The target is a hypervirulence-associated protein with a TUDOR domain, and the chain modelled here may be just one domain of it. Tudor domains are small folds built mostly from beta strands.

Target sequence: MTDGEKSLKKGDKVTWRSHGEDVHGTVQQKITKRTEAAGRTVAASPDDPQYRVKSDKSGRDAVHKPGALRHD

The binder is a nanobody, a single antibody domain that reaches its target mainly through three loops, CDR1, CDR2 and CDR3. Numbering simply runs along each chain.

Starting binder sequence: EVQLQASGGGLVQPGGSLRLSCAASGITVSDYDMSWYRQAPGKQREVVATIFRSGRTEYQDSVEGRFTISRDMAKNTVYLQMNSLKPEDTAVYFCNAYNIFVDNREYWGQGTQVTVSS

Backbone model:
Amino acid sequence: MTDGEKSLKKGDKVTWRSHGEDVHGTVQQKITKRTEAAGRTVAASPDDPQYRVKSDKSGRDAVHKPGALRHD
Amino acid sequence: EVQLQASGGGLVQPGGSLRLSCAASGITVSDYDMSWYRQAPGKQREVVATIFRSGRTEYQDSVEGRFTISRDMAKNTVYLQMNSLKPEDTAVYFCNAYNIFVDNREYWGQGTQVTVSS
Repeated sequence: MTDGEKSLKKGDKVTWRSHGEDVHGTVQQKITKRTEAAGRTVAASPDDPQYRVKSDKSGRDAVHKPGALRHD
Repeated sequence: EVQLQASGGGLVQPGGSLRLSCAASGITVSDYDMSWYRQAPGKQREVVATIFRSGRTEYQDSVEGRFTISRDMAKNTVYLQMNSLKPEDTAVYFCNAYNIFVDNREYWGQGTQVTVSS
């Protein structure tokens, strides 16, 4: 089991890349089911979860796979 | 308390039609992604059709063109119209509600049996 497959949880502080810059934010929830979020279809499943995150600075939502999120 | 009451199942010949109903209480169906799942004996539960909060629909490939998901806001009910039924459609059908922006919980109804036999 790799570290990139471990679950994140609501409230975790994370960093991701957006438009060539690091964005700091907070995990809002784990998504394990196909749904609409952040203006798009999120193709999540129990085996391929994604996370809704919120930028600390801008307050905007994004959805990322766990491998795109660095735990702070 | 959230309740999803699925009904409309039955025994039908191949090529026949059934309409399943999922009456919801405790939620408003337009605020949720509403799905129908099915589970055949010895198989895993699988999604058959979804109507998203936006109104956009998606279908499993094996039922596209034969099944139609819809919702009636006045009755707070979701339907699955099943046409051109095949023996492989035999399963227990379940209604499901999901909205990550409310409580990130899936709500499940009781199943309704659909049997397609020649």

The site on the target is a strand-loop-strand stretch from Q29 to A37, joined by T41 and R52 on neighboring strands. It is rich in positive charge (K30, K33, R34, R52), with threonines, one acidic residue (E36) and small greasy patches at I31 and A37.

The starting binder meets it with all three loops. In CDR1, D33 hydrogen-bonds to T35. In CDR2, F52, R53, S54 and R56 gather around T35 and E36, while E58 pairs with R34. In CDR3, I100 and F101 cover the greasier patches, and E106 forms a salt bridge with K33. Y37, N96, Y98 and N104 add contacts around K30 and K33.

Nothing here has been measured: the structures are models, and whether a mutation strengthens, weakens or preserves binding is also a computed judgment. Each step is tried on the running best, which at first is the starting binder.

## Step 1: S54K, R56K, F101E

Two mutations fall in CDR2 and one in CDR3. S54 hydrogen-bonds to the target's E36. R56 forms a salt bridge with E36 and a hydrogen bond to T41. F101 lies against A37 and R52.

With S54K, R56K and F101E together, binder against the target: a large predicted regression from the running best, which stays unchanged. The model finds no binding pose it can trust, so the new contacts can't be read. Three changes at once also leave the blame unassigned.

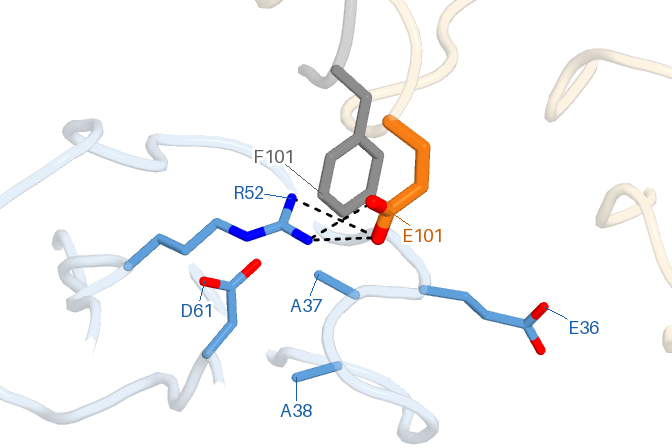
F101E in close-up, with target residues E36, A37, A38, R52 and D61; the old side chain is gray, the new one orange and the target blue. The close-ups each come from a single predicted structure, whose polar contacts are dashed; only those that persist from model to model count as bonds in the text.

## Step 2: S54H

This mutation takes S54 alone, the small CDR2 residue that hydrogen-bonds to E36, and makes it a histidine.

S54H vs. the running best, in predicted binding: a large advantage to the running best, which is kept. No reliable pose emerges for H54. Histidine can hydrogen-bond too, so its greater bulk is a possible reason.

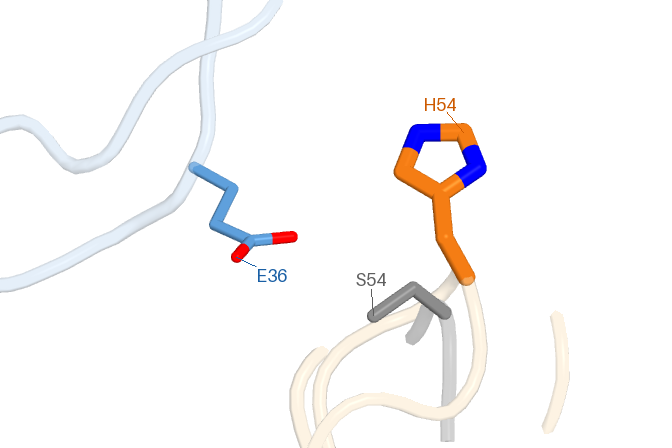
S54H in close-up, with target residue E36.

## Step 3: R53E

R53, also in CDR2, hydrogen-bonds through its side chain to the backbone of E36. The mutation swaps its positive charge for a negative one.

Variant R53E is predicted to be strongly affinity-lowering, and R53 stays. The modelled complex is too uncertain to show what E53 does. A likely reason is that the new acid sits near the target's own acid, E36, where like charges repel.

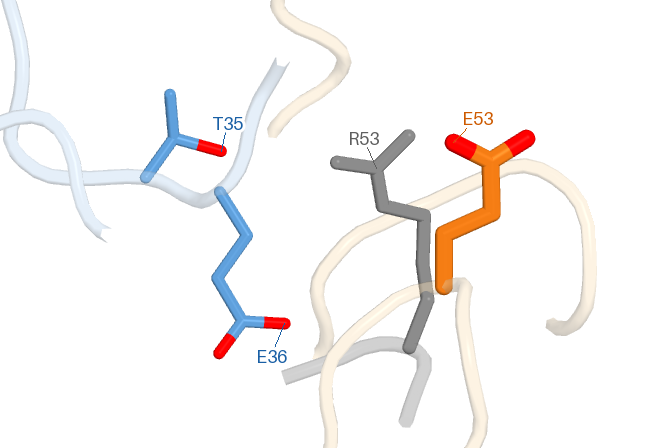
R53E in close-up, with target residues T35 and E36.

## Step 4: S54D

Here S54 becomes aspartate, which is close to serine in size but negatively charged. The residue it would face is again E36.

S54D, binder against the target: a large predicted regression from the running best, so serine remains. The model offers no dependable placement for D54. Repulsion between D54 and E36 is the simplest inference.

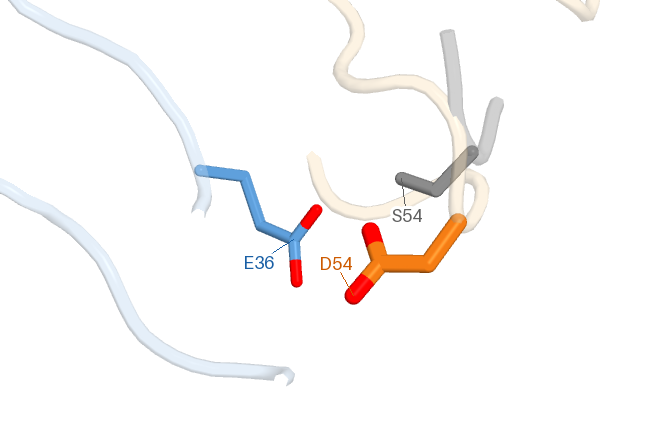
S54D in close-up, with target residue E36.

## Step 5: F101Q

F101 sits in CDR3, its aromatic ring against A37 and R52. Glutamine is polar and has no ring.

F101Q vs. the running best, in predicted binding: a large advantage to the running best, which keeps its phenylalanine. Q101 can't be placed with confidence. Losing the greasy ring beside A37 probably matters.

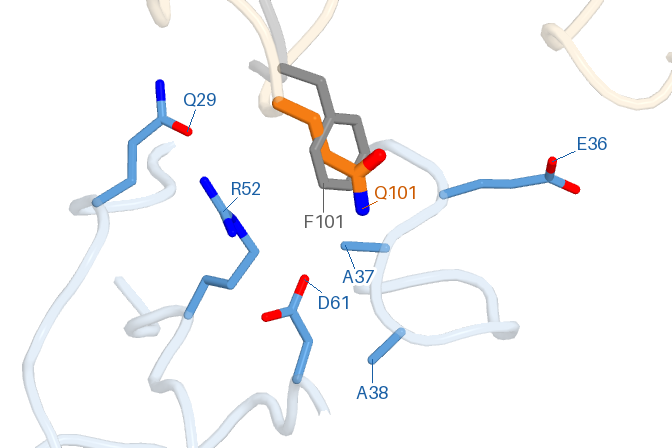
F101Q in close-up, with target residues Q29, E36, A37, A38, R52 and D61.

## Step 6: F101E

This is the CDR3 mutation from step 1, now on its own. The ring against A37 and R52 gives way to an acidic side chain, which could in principle pair with R52's positive charge.

Variant F101E is predicted to be strongly affinity-lowering, and it is not carried forward. Again the pose is unreliable. As with glutamine, the likely cost is the lost aromatic surface. This one change is enough for a large predicted loss here, though that doesn't clear S54K or R56K.

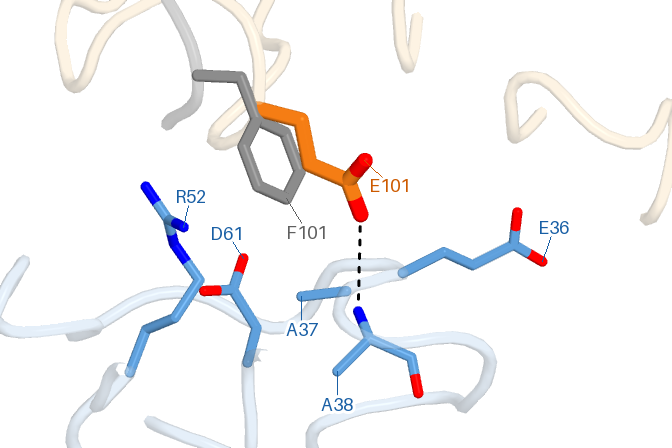
F101E as a single mutation, with target residues E36, A37, A38, R52 and D61.

## Step 7: F52Y, R53S, E58N

All three mutations are in CDR2. F52 rests on T35 and E36, R53 hydrogen-bonds to the backbone of E36, and E58 packs against R34 and forms a salt bridge with it.

F52Y, R53S and E58N together, binder against the target: a large predicted regression from the running best, which stands. The model gives no trustworthy view of the new side chains. The set removes two charged residues from the interface, but the step can't say which change does the harm.

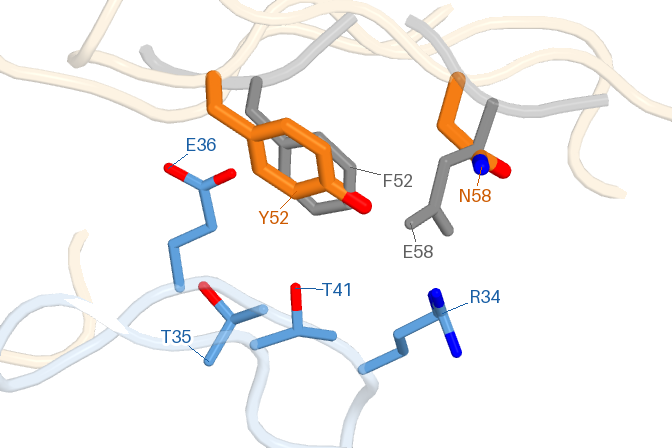
F52Y and E58N in close-up, with target residues R34, T35, E36 and T41.

## Step 8: I100L

I100, in CDR3, packs on Q29, I31 and T35, and its backbone hydrogen-bonds to Q29. Leucine has the same size and greasiness but a different branching.

I100L vs. the running best, in predicted binding: a large advantage to the variant. L100 is carried forward in a new running best. It keeps the backbone hydrogen bond and the packing on Q29 and I31, but loses T35, and elsewhere N96 loses its hydrogen bond to K33. The listed contacts therefore don't explain the gain; a better fit of leucine's shape is only a guess.

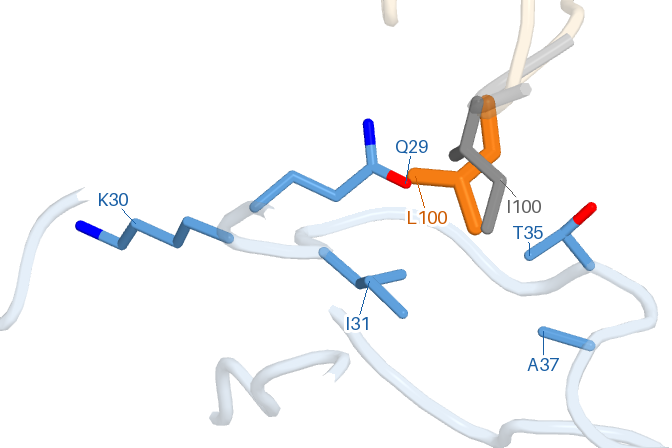
I100L in close-up, with target residues Q29, K30, I31, T35 and A37.

## Step 9: R53S

In the new running best, R53 hydrogen-bonds to T35 as well as to the backbone of E36. Serine is much shorter and uncharged.

Variant R53S is predicted to be strongly affinity-lowering, and R53 is retained. No firm pose comes out for S53. The short side chain probably can't reach what arginine reaches.

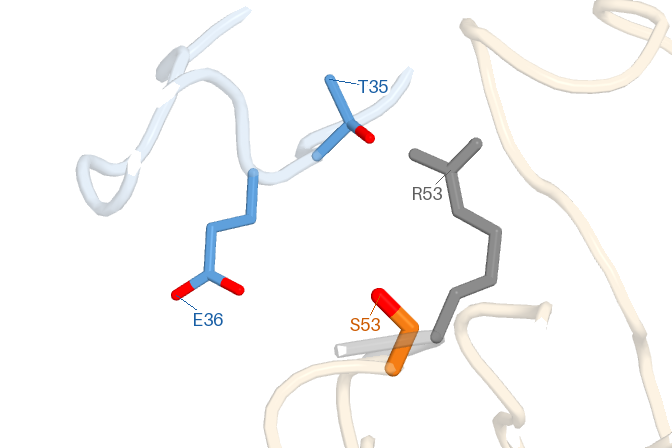
R53S in close-up, with target residues T35 and E36.

## Step 10: F101Y

F101 still packs on A37 and R52. Tyrosine keeps the aromatic ring and adds a hydroxyl group.

F101Y, binder against the target: predicted to be essentially no change from the running best, so F101 stays in place. Y101 still packs on R52 and gains a hydrogen bond to the backbone of A38, but it gives up A37, which L100 now covers. The preserved ring and this exchange of contacts fit a near tie.

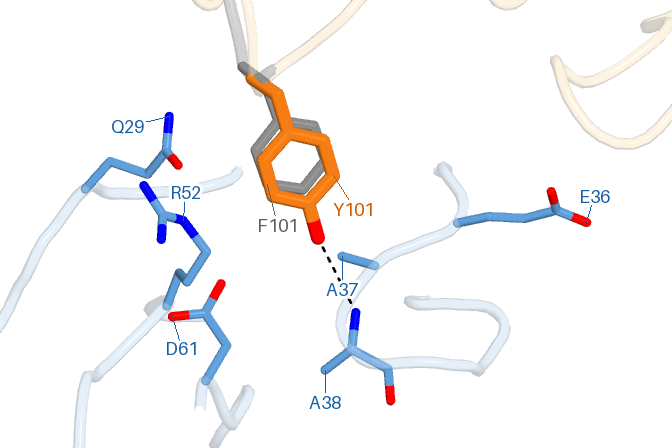
F101Y in close-up, with target residues Q29, E36, A37, A38, R52 and D61.

## Step 11: E58N

E58, at the far end of CDR2, forms a salt bridge with R34. Asparagine is polar but carries no charge.

E58N vs. the running best, in predicted binding: a large advantage to the running best, which keeps E58. Yet N58 hydrogen-bonds to R34 and packs on it, F52 also reaches R34, N96 regains K33 and L100 regains T35. The lost charge pairing is the plausible reason, but these added contacts leave the size of the drop unexplained.

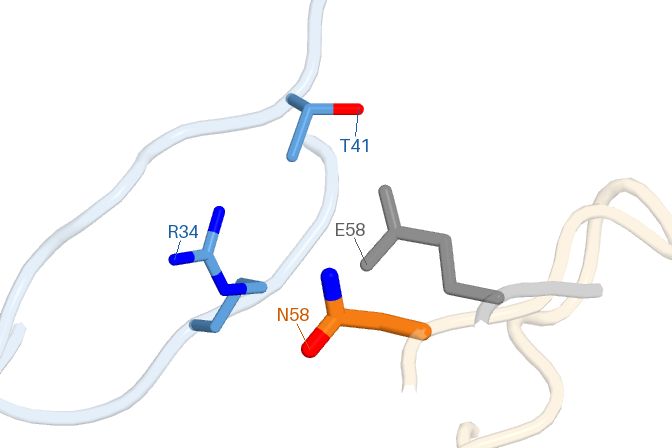
E58N in close-up, with target residues R34 and T41.

## Step 12: F52A

F52 lays its ring over T35 and E36 from CDR2. Alanine cuts that side chain back to a stub.

Variant F52A is predicted to be strongly affinity-lowering, and the phenylalanine is kept. The model can't settle where the altered binder sits. The lost bulk probably leaves this part of the site poorly covered.

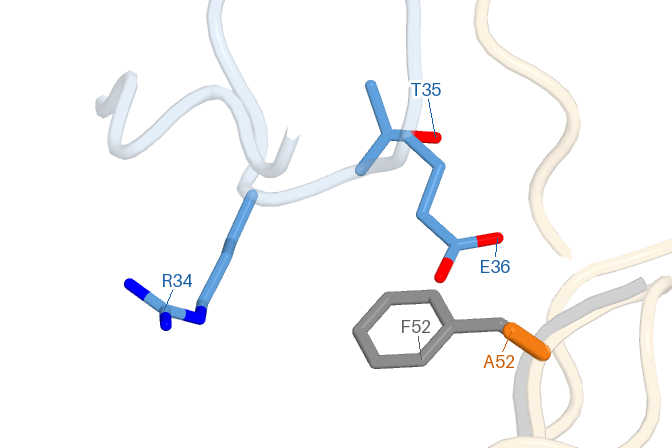
F52A laid onto the earlier design's pose, with target residues R34, T35 and E36.

## Step 13: S35T, L100Y, F101E

S35, in CDR1, makes no lasting contact with the target. L100 packs on Q29 and I31 and holds its backbone hydrogen bond to Q29, while F101 packs on A37 and R52.

S35T, L100Y and F101E together, binder against the target: a plain predicted improvement on the running best. All three are carried forward. Y100 loses the backbone hydrogen bond but now spans Q29, I31, T35, A37 and R52. T35 of the binder only grazes K33, and E101 only grazes Q29. Y98 gains a hydrogen bond to the backbone of T32 and drops its packing on the target's T35, while N104 trades the backbone of K30 for T32. Y100 seems to take over the surface F101 covered, which may be why glutamate is tolerated here, but the step doesn't separate the three.

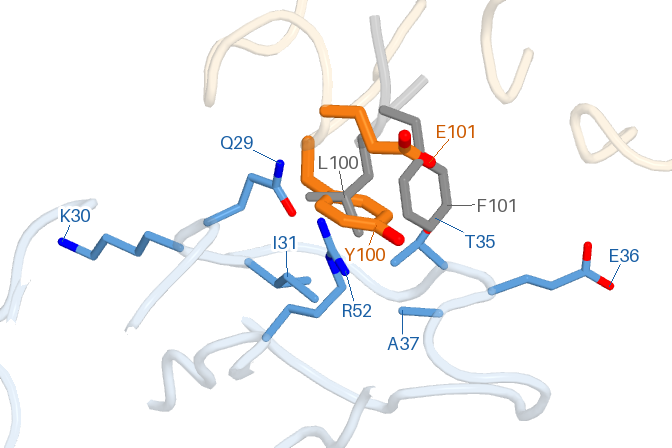
L100Y and F101E in close-up, with target residues Q29, K30, I31, T35, E36, A37 and R52.

## Step 14: R56K, Y100A, N104D

R56 pairs with E36 and hydrogen-bonds to T41. Y100 has the broad CDR3 contact just described, and N104 hydrogen-bonds to T32 and packs on it.

R56K, Y100A and N104D vs. the running best, in predicted binding: a large advantage to the running best, which is unchanged. No believable pose results. Y100A removes a great deal of contact surface, a likely contributor, but the other two mutations can't be ruled out.

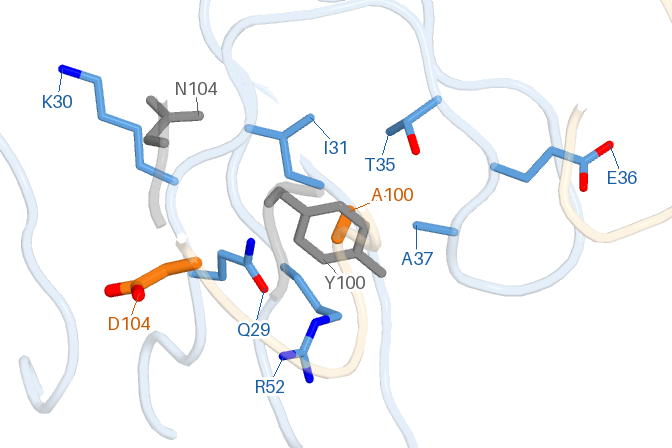
Y100A and N104D in close-up, with target residues Q29, K30, I31, T35, E36, A37 and R52.

## Step 15: D33N, F52L, E106V

D33, in CDR1, hydrogen-bonds to T35. F52 packs on T35 and E36. E106, in CDR3, packs on K33 and forms a salt bridge with it.

The variant with D33N, F52L and E106V is predicted to be strongly affinity-lowering, and none of the three is adopted. Its pose is too doubtful to interpret. Valine can't pair with K33's charge, which may contribute, but the mutations arrive together.

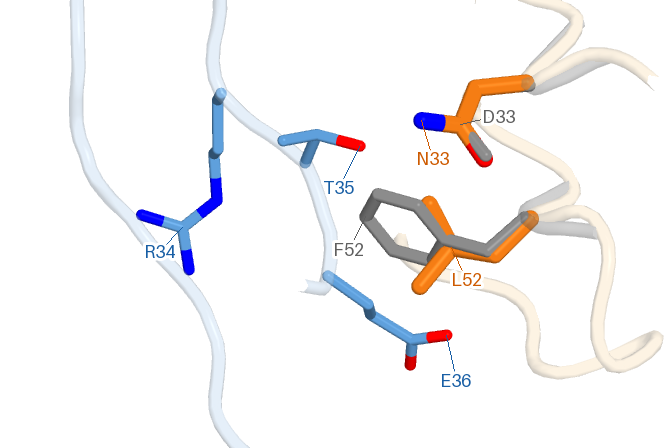
F52L and D33N laid onto the earlier design's pose, with target residues R34, T35 and E36.

## Step 16: S54P

S54 still hydrogen-bonds to E36. Proline's side chain has no polar group with which to do the same.

S54P, binder against the target: a large predicted regression from the running best, and serine stays. P54 makes no lasting contact, the whole binder settles differently on the target, and N104 loses its packing on T32. The missing hydrogen bond is a reasonable part of the explanation.

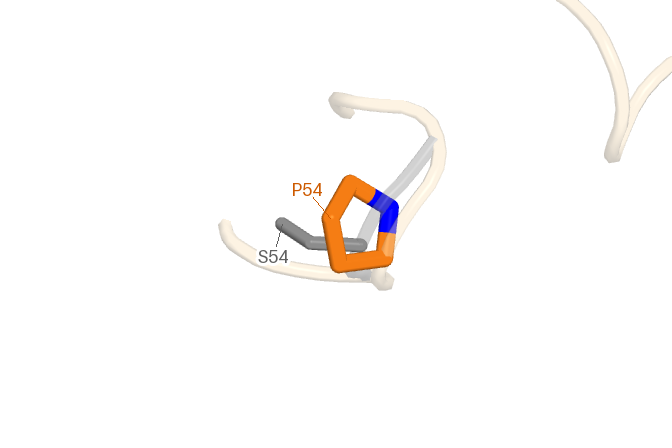
S54P, with the old binder laid onto the new pose and no target residue close enough to be drawn.

## Step 17: F52Y, R56K, Y98D

F52 covers T35 and E36, and R56 holds E36 and T41. Y98, in CDR3, packs on K33 and hydrogen-bonds to the backbone of T32.

F52Y, R56K and Y98D vs. the running best, in predicted binding: a large advantage to the running best, which remains. The model reaches no secure pose. Y98D gives up an aromatic ring, a possible cost, but nothing here isolates it.

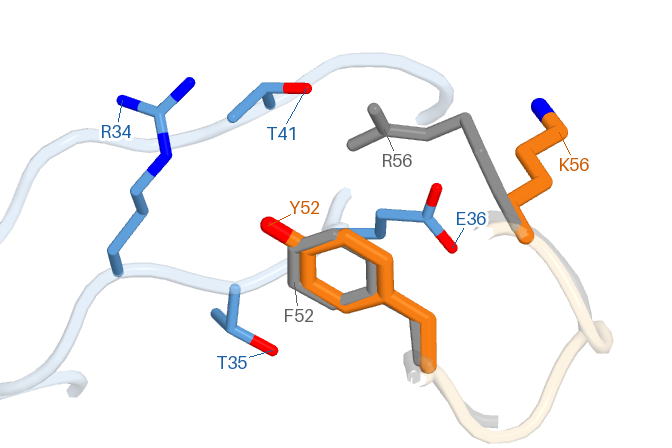
R56K and F52Y laid onto the earlier design's pose, with target residues R34, T35, E36 and T41.

## Step 18: F52L

This is F52L without companions. Leucine stays greasy but replaces the flat ring over T35 and E36 with a smaller, branched side chain.

Variant F52L is predicted to be strongly affinity-lowering, and F52 is kept. L52 has no position the model can vouch for. Since leucine is also greasy, the ring itself, or its size, seems to be what counts.

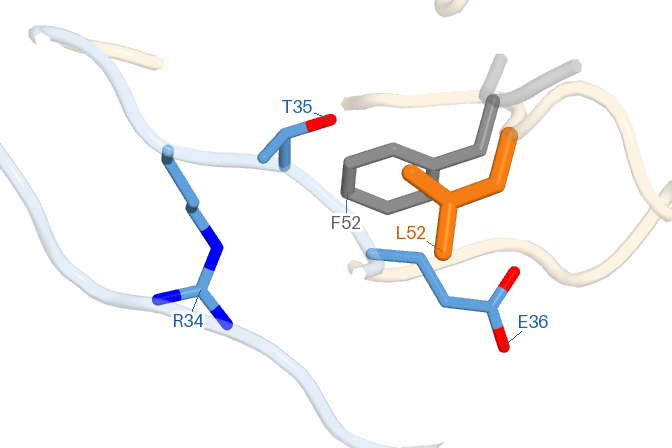
F52L in close-up, with target residues R34, T35 and E36.

## What this target wants from a binder

The overall best is the design from step 13, which differs from the starting binder by S35T, I100Y and F101E. It is predicted to bind far better than the start, with a confidently modelled interface.

Final binder sequence: EVQLQASGGGLVQPGGSLRLSCAASGITVSDYDMTWYRQAPGKQREVVATIFRSGRTEYQDSVEGRFTISRDMAKNTVYLQMNSLKPEDTAVYFCNAYNYEVDNREYWGQGTQVTVSS

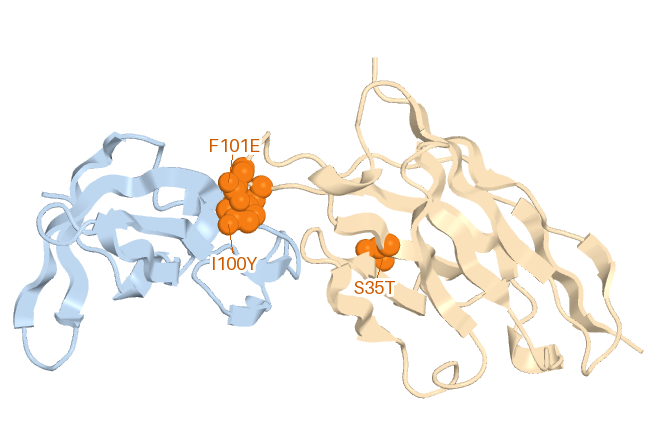
The whole final complex, with the target pale blue, the binder pale orange and the side chains that differ from the start as orange spheres.

The predictions favor a CDR2 that stays as it began. Position 52 wants phenylalanine: alanine and leucine each fail alone, and tyrosine is only tried in company. Position 53 wants arginine's reach and charge, since serine and glutamate both fare much worse. Position 54 wants a small, neutral residue that can hydrogen-bond to E36; histidine, aspartate and proline all lose heavily. Position 58 wants the negative charge of glutamate opposite R34.

In CDR3, position 100 is where the gains appear. Leucine beats isoleucine on its own, and tyrosine, with its wide reach from Q29 to R52, arrives in the best design alongside two other mutations. Position 101 depends on its neighbor. With isoleucine at 100, it needs an aromatic ring, and glutamine or glutamate is costly. With leucine there, phenylalanine and tyrosine are about equal. With tyrosine there, glutamate is acceptable.

Other positions are less certain. D33, R56, Y98, N104 and E106 all touch the target in the best design, but they are only ever changed in groups, so keeping them is the cautious choice rather than a proven need. E106 opposite K33 and R56 opposite E36 do at least make sense as charge pairs.

Overall, the predictions favor aromatic cover over T35 and the A37–R52 patch, acids facing K33 and R34, and arginines around E36. They advise against placing an acid at 53 or 54, near E36, or trimming the large side chains that cover the site.